# Substitutions in a nanobody directed at a Paracoccus AsnC family regulator

The target was an AsnC family transcriptional regulator from Paracoccus.

Target sequence: MRPVFVQFRCTPGKTYEVAEAIYDREIVSELYSTSGEYDLMAKIYVPDDQDVGKFLSESLFDIPDIRRTLTTMTFKAF

Starting nanobody, numbered sequentially along its chain: EVQLVESGGGLVQAGGSLRLSCVASGITLEDNILAWYRQPPGNERDWVATIYDTKTKYADSVKGRFTVSRDNAKNTLYLQMNSLEPEDTATYYCWDRENDIWGQGTLVTVSS

Predicted complex (target, then binder):
């Protein structure tokens, strides 16, 4: 398992519904509401043997109020 | 230039069927999360269906009547609409979530 960080822009007024849906997928260790261009930030665990983009799409495609995502890969924990 | 163009809308009697098409140019739809939305007259845009790879999800109001599909060779998204009801009257839009691009819409009118 490896962590990635994902920011989500949501349909206006739907941030809590999206957060609940993401949390229910049981792939998130931390989930925060944020200010700025994006509404949520999640730390998501991805299995080591899977493509990150494919894993995220398969896990989250059916949440209709996700409007944009930005995935940040990590290399080293300090 | 990147475009999504819907077609296949029209006037149909209740109980009838239509198939909508959404053709992409300037982008490849393969591996994208794609959706259909609809906007009934005087109302907000409502989610209808989403497809990723072979996985699909439908709004409860259309489940069992509508089928979303994709033909990667033709770079085209489809919506098969069966057992149409007057409440299905709306402008239907396709959306590519990866690129945040909408089509211009195609009008479907279902008469009683």
């Amino acid at each position: 398992m490896r962590p990635v960080f994902v920011q989500f822009r949501c349909t206006p007024g739907k941030t809590y519904e999206v957060a609940e849906a993401i949390y229910d997928r049981e792939i998130v260790s931390e989930l925060y509401s944020t200010s700025g261009e994006y509404d949520l930030m999640a730390k998501i665990y991805v299995p080591d043997d899977q493509d990150v983009g494919k894993f995220l799409s398969e896990s989250l495609f059916d949440i209709p109020d996700i409007r944009r995502t930005l995935t940040t890969m990590t290399f080293k924990a300090f | 230039e990147v475009q999504l163009v819907e077609s296949g809308g029209g006037l149909v009697q209740a109980g009838g069927s239509l198939r909508l098409s959404c053709v992409a140019s300037g982008i490849t739809l393969e591996d994208n999360i794609l959706a259909w939305y609809r906007q009934p007259p005087g109302n907000e845009r409502d989610w209808v269906a989403t497809i990723y790879d072979t996985k699909t999800k439908y709004a409860d109001s259309v489940k069992g009547r509508f089928t979303v599909s994709r033909d990667n060779a033709k770079n085209t998204l489809y919506l098969q609409m069966n057992s149409l009801e007057p409440e299905d009257t709306a402008t239907y839009y396709c959306w590519d979530r990866e690129n945040d691009i909408w089509g211009q819409g195609t009008l479907v009118t279902v008469s009683s």

All structures and binding outcomes described here were computed, not measured.

## K57N

Binder K57, in CDR2, lay against the target loop residue D62. With asparagine in its place, predicted affinity was lower than that of the template, the best design so far. N57 still touched D62 and added a hydrogen bond to its backbone. Losing a positive charge beside an aspartate may have cost more than this bond returned, so lysine was kept.

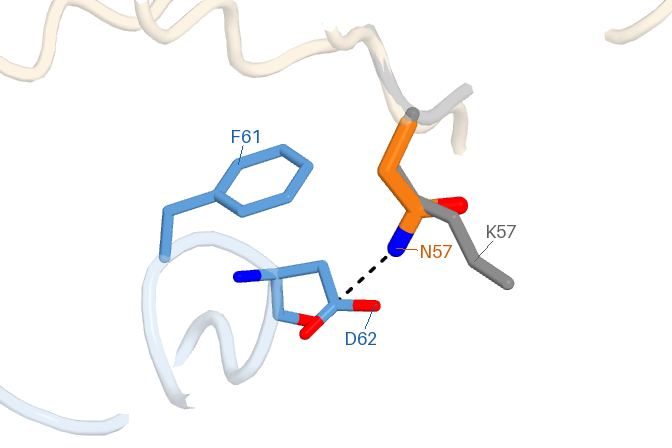
K57N beside target F61 and D62, with the old side chain in gray, the new one in orange and target residues in blue. The close-ups each come from a single predicted structure, whose polar contacts are dashed; the description keeps to bonds found in a majority of the models.

## I33T

Binder I33, in CDR1, rested on target S57 and F61. On substitution with threonine, modelled binding suffered greatly, and the variant could not be placed reliably on the target. A smaller, more polar side chain probably made a poor partner for the phenyl ring of F61.

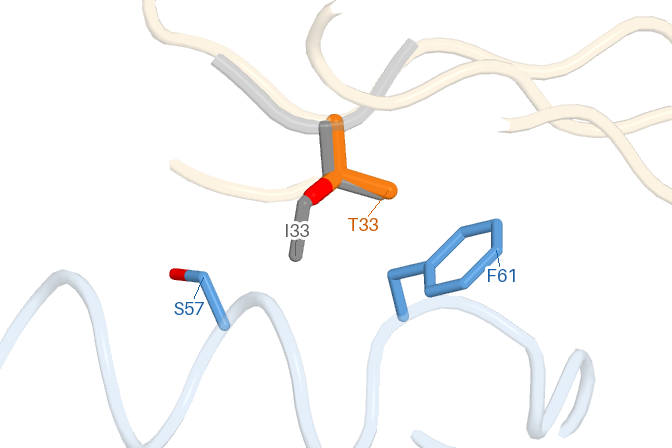
I33T with target S57 and F61.

## Y52D

The ring of Y52, in the binder's CDR2, covered target S57, E58 and F61. Aspartate here was a large predicted setback and left the binding geometry uncertain. It removed a broad aromatic surface and would have brought a negative charge near target E58, either of which could have been costly.

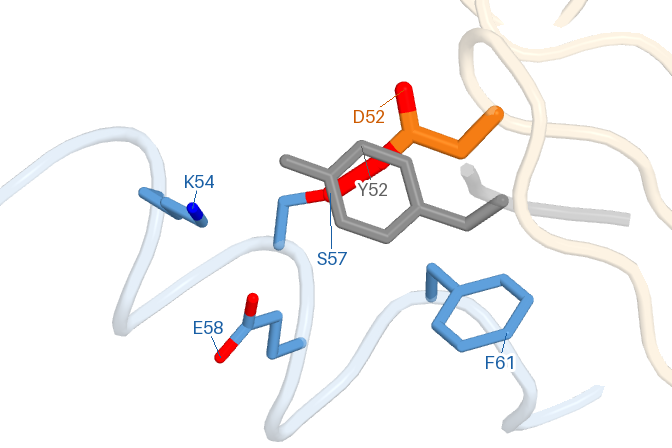
Y52D with target K54, S57, E58 and F61.

## I33M and Y52L

This variant changed two binder residues that shared target S57 and F61, I33 to methionine and Y52 to leucine. Computed binding fell far below the template's, and no dependable arrangement emerged. Both replacements were hydrophobic, which suggested that shape mattered too, although their individual effects could not be separated.

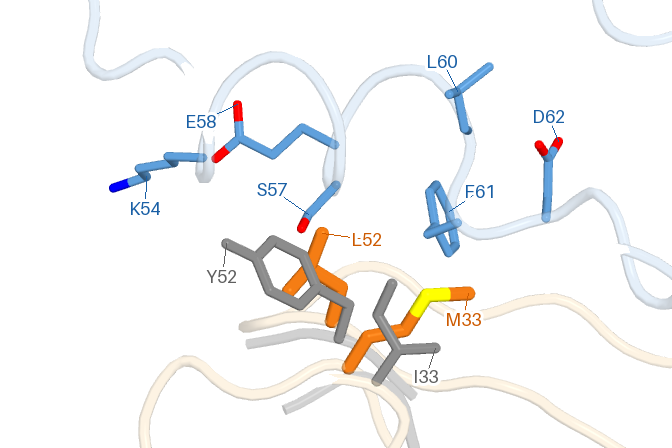
I33M and Y52L with target K54, S57, E58, L60, F61 and D62.

## Y52G

Glycine removed the binder side chain that had spanned target S57, E58 and F61. The substitution was predicted to disfavor complex formation strongly, and the binder's position became indeterminate. Since no charge was introduced, loss of the ring was a likely cause, perhaps compounded by a more flexible CDR2.

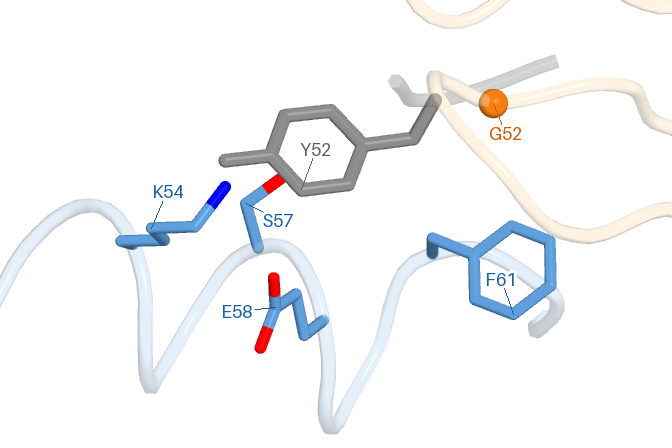
Y52G with target K54, S57, E58 and F61.

## R97L

Binder R97, in CDR3, formed hydrogen bonds to the backbone of target L60, I63 and I66 and also leaned on I66. The leucine variant's predicted affinity was far lower than the template's, with no trustworthy model of the complex. Leucine may have lacked the polarity and reach suited to this stretch of exposed backbone.

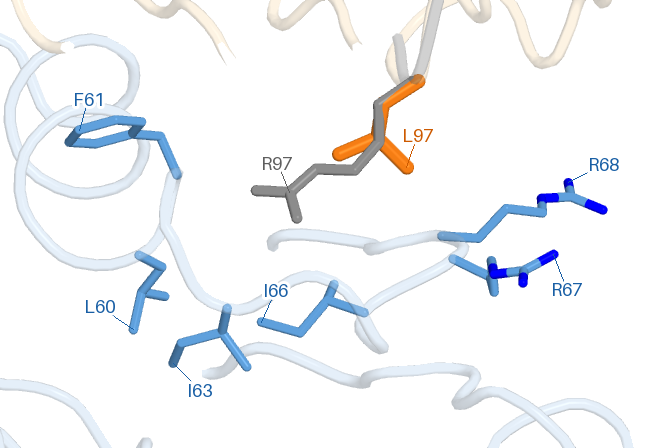
R97L, overlaid on the earlier pose, with target L60, F61, I63, I66, R67 and R68.

## Y52F and R97F

Phenylalanine replaced both binder Y52, which lay over target S57, E58 and F61, and binder R97, which bonded to the backbone of target L60, I63 and I66. Modelled binding suffered severely, and the interface was unresolved. A rigid, nonpolar ring at 97 was the more drastic chemical change, but the pair did not isolate it.

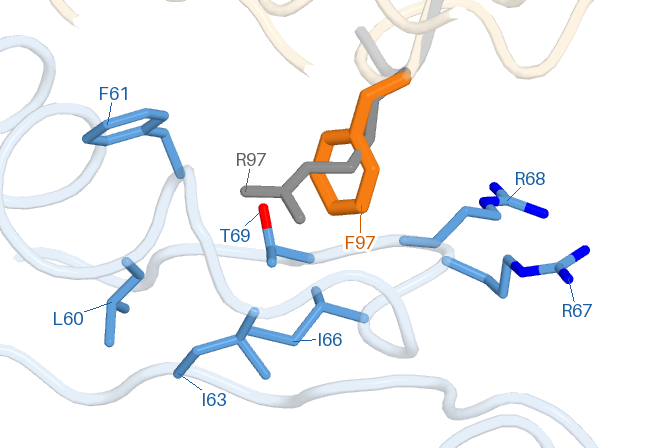
R97F, overlaid on the earlier pose, with target L60, F61, I63, I66, R67, R68 and T69.

## K57V and R97D

Binder K57, next to target D62, became valine, while R97, the hydrogen-bond partner of the target backbone, became aspartate. The prediction was a major setback, without a credible binding mode. The pair removed two positive charges and added a negative one near an acidic target loop, a plausible penalty that could not be assigned to either substitution alone.

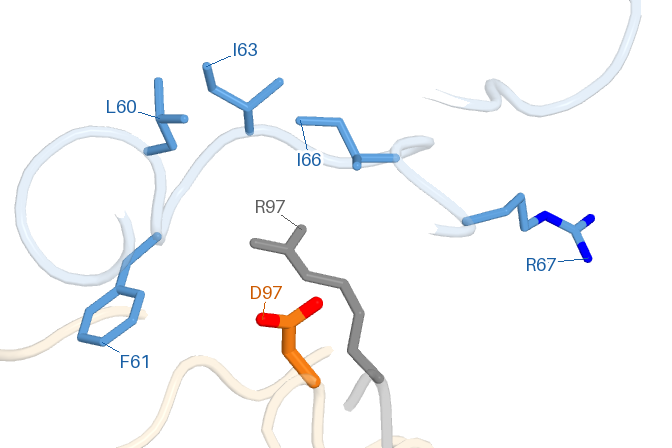
R97D with target L60, F61, I63, I66 and R67.

## I33V and Y52F

Binder I33 and Y52, both in contact with target S57 and F61, became valine and phenylalanine. Predicted binding was down against the template, though the complex remained defined. V33 kept both contacts, and F52 touched target K54 as well as S57, E58 and F61.

Retaining a branched hydrocarbon and an aromatic ring apparently preserved the fit, while the missing methyl group, hydroxyl or both weakened it. The survival of this complex also pointed to R97F as the larger problem in the preceding Y52F and R97F pair. The starting design remained the template.

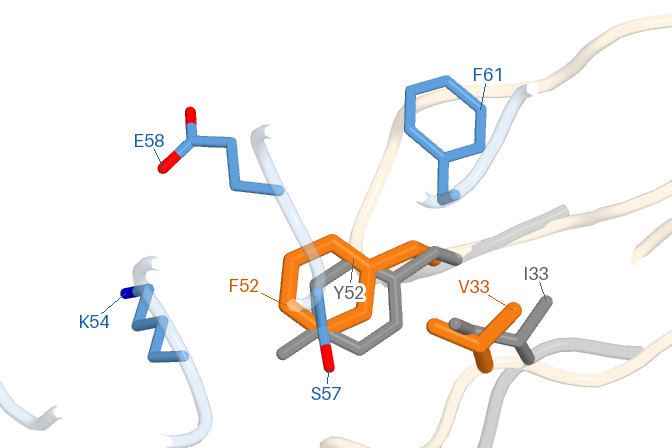
I33V and Y52F with target K54, S57, E58 and F61.

## R97S

Serine replaced the binder arginine that reached the backbone of target L60, I63 and I66. It was expected to disfavor the complex heavily, and no well-defined orientation was found. Although polar, serine was probably too short to fill the space beside target I66.

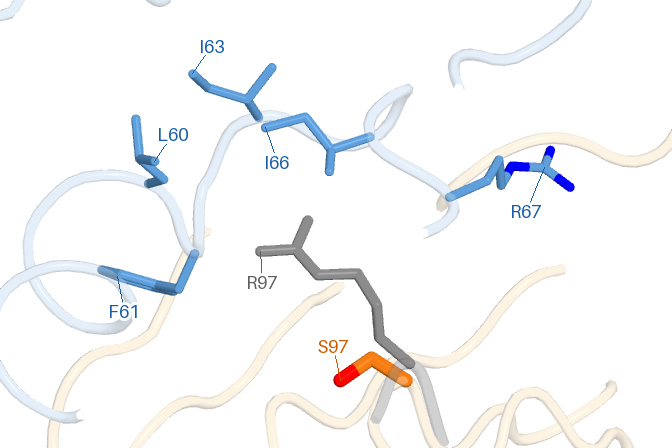
R97S, overlaid on the earlier pose, with target L60, F61, I63, I66 and R67.

## Y52R

Arginine took the place of the binder tyrosine on target S57, E58 and F61. Computed affinity was far below the template's, and the docking was unreliable. An ion pair with E58 was conceivable, but the flexible side chain apparently could not stand in for an aromatic ring.

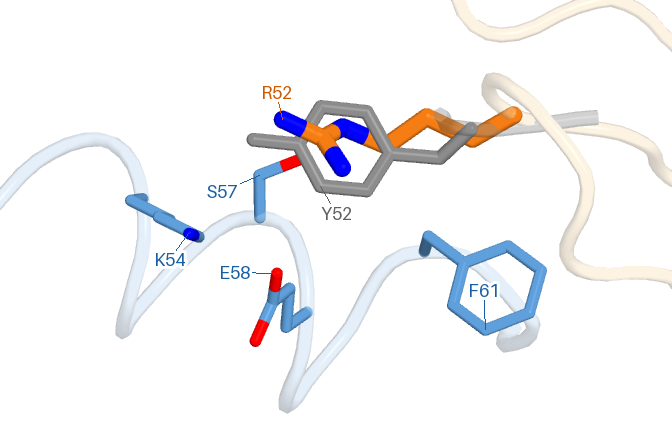
Y52R with target K54, S57, E58 and F61.

## T50A and D100E

Binder T50, in CDR2, touched target F61, and binder D100, in CDR3, formed a salt bridge with target R9. With alanine and glutamate at these respective positions, predicted binding improved, and the variant became the template.

A50 stayed against F61. E100 kept the bridge to R9 and also lay against target R68, forming a salt bridge there too. Elsewhere, binder K57 gained contact with target F61 and binder W102 with target R67, while binder Y37 and R97 lost their hydrogen bonds to the backbone of target P64 and I63, respectively.

The longer glutamate plausibly reached further into the basic strands, and alanine may have let F61 settle more closely. Neither substitution was tested alone, so the gain belonged to the pair.

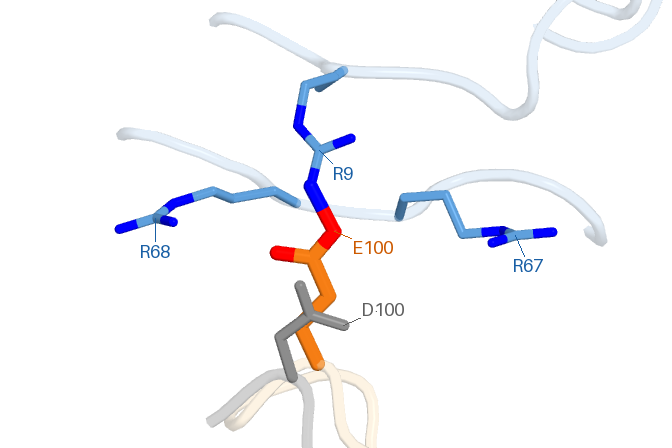
D100E with target R9, R67 and R68.

## R97Q

In the revised template, binder R97 bonded to the backbone of target L60 and touched F61 and I66. Glutamine was a predicted improvement and was carried forward. Q97 kept only the contact with I66. Binder Y37, in the framework, gained a hydrogen bond to the backbone of target D65, and binder W102 lost its contact with target R67.

These contacts did not clearly explain the gain, but arginine's charge and hydrogen bonds were evidently dispensable here. A fairly long, neutral, polar side chain may have fitted well near the basic strand. The other replacements at 97 had been made on the starting design, so the comparison with them was indirect.

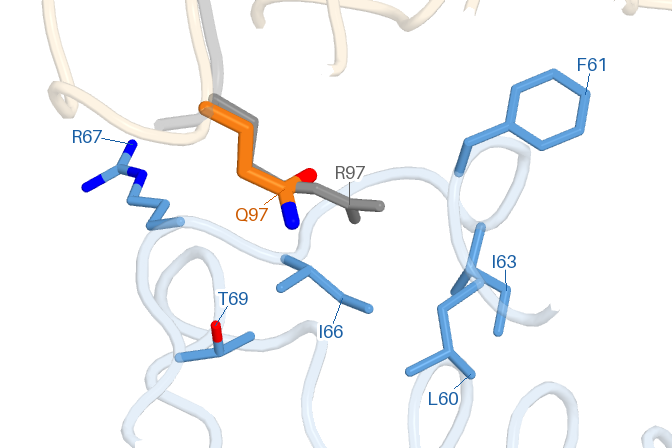
R97Q with target L60, F61, I63, I66, R67 and T69.

## Y52R on the updated template

Binder Y52 still covered target S57, E58 and F61 when arginine was tried again. Modelled binding dropped sharply against the template, and the complex could not be defined. The gains elsewhere had apparently not relieved the need for a ring at this position.

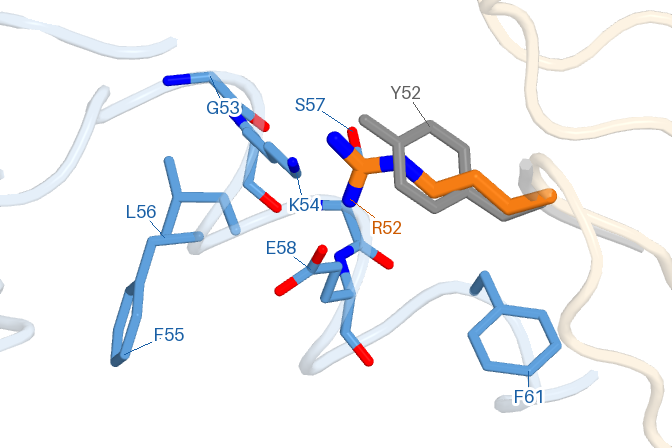
Y52R, overlaid on the earlier pose, with target G53, K54, F55, L56, S57, E58 and F61.

## Y52N

Asparagine offered a small, neutral amide in place of the binder ring on target S57, E58 and F61. It was predicted to disfavor complex formation strongly and gave no convincing placement. Hydrogen-bonding capacity presumably could not replace the tyrosine's broad contact surface.

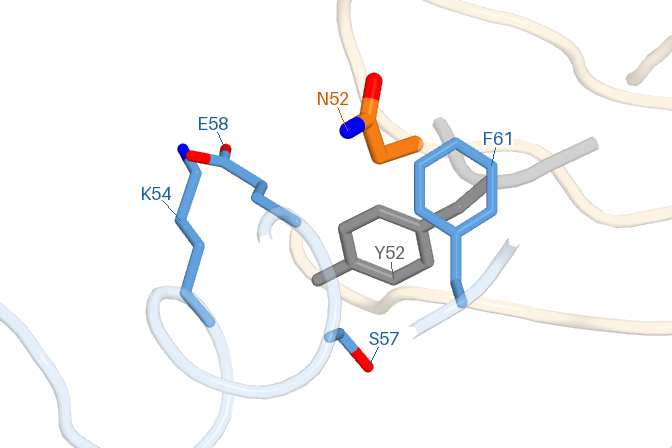
Y52N with target K54, S57, E58 and F61.

## W95F

Binder W95, in CDR3, lay against the target strand residue R67. The phenylalanine variant's predicted affinity was higher than the template's, and it became the new template. F95 touched the same arginine, so the contacts did not account for the difference. A smaller ring may have offered a similar aromatic face with less crowding.

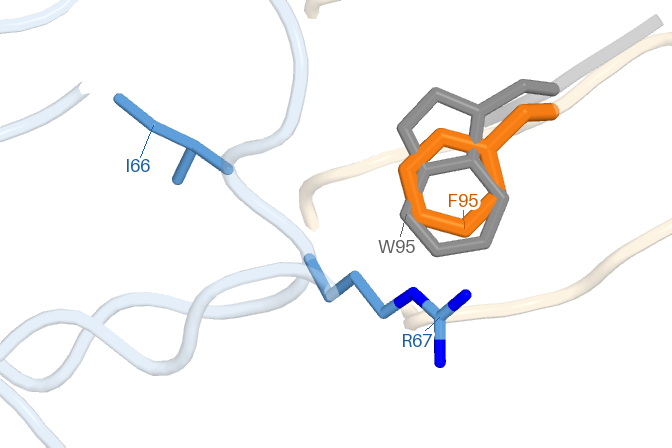
W95F with target I66 and R67.

## D53G

Binder D53, in CDR2, sat close to the like-charged target E58. With glycine there, computed binding was essentially unaffected, and the template kept its aspartate. G53 made no persistent contact with the target. The repulsion may have been weak, or its relief offset by added loop flexibility.

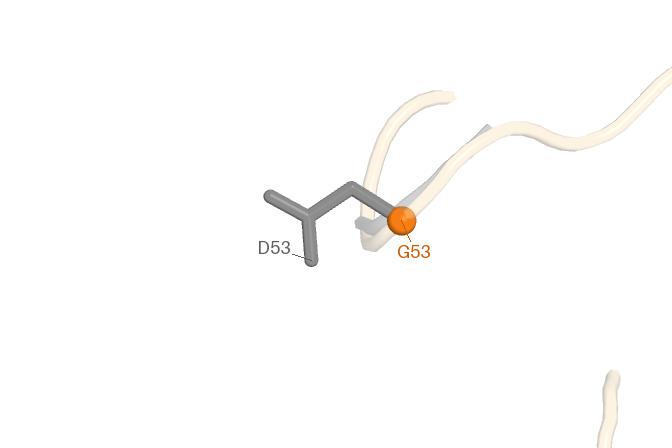
D53G, with no target residue near enough to be drawn.

## Y52G on the updated template

Glycine again replaced the binder tyrosine that covered target S57, E58 and F61. The result was a large predicted setback, with the binder's orientation unsettled. As in the starting design, recognition seemed to depend on filling this site.

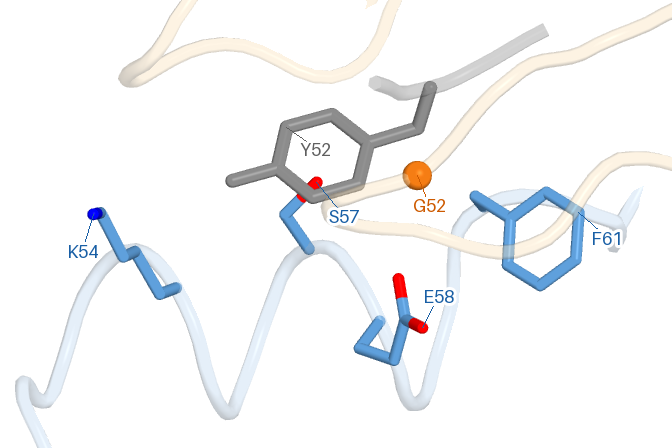
Y52G with target K54, S57, E58 and F61.

## The resulting design

The best design carried T50A, W95F, R97Q and D100E. Its predicted binding was far better than that of the starting nanobody, and its interface was modelled with confidence.

Final sequence: EVQLVESGGGLVQAGGSLRLSCVASGITLEDNILAWYRQPPGNERDWVAAIYDTKTKYADSVKGRFTVSRDNAKNTLYLQMNSLEPEDTATYYCFDQENEIWGQGTLVTVSS

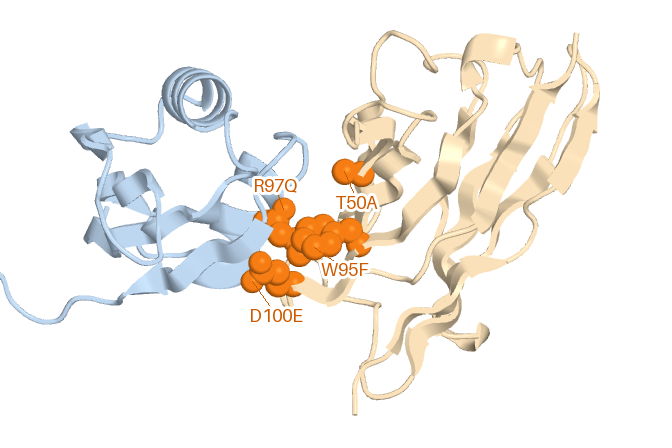
The final complex, with the target in pale blue, the binder in pale orange and the side chains that differ from the start as orange spheres.

## What the predictions favored

The interface centered on target F61 and the neighboring helix residues S57 and E58. Here the predictions favored isoleucine at binder position 33 and tyrosine at 52, with A50, K55 and K57 also surrounding F61. Lysine was preferred to asparagine at binder position 57, beside target D62, and the binder's framework residues W47 and Y37 met the adjoining loop at D62, P64 and D65.

Toward the target's strands, the predictions favored glutamine at binder position 97 against I66 and phenylalanine at 95 against R67. Glutamate at 100, adopted together with A50, paired with target R9 and touched R67 and R68 in the final model.

The changes to avoid were any loss of the aromatic ring at binder position 52, threonine at 33 and, at least on the starting design, short or purely hydrophobic side chains at 97. Removing the negative charge at binder position 53 brought no predicted benefit.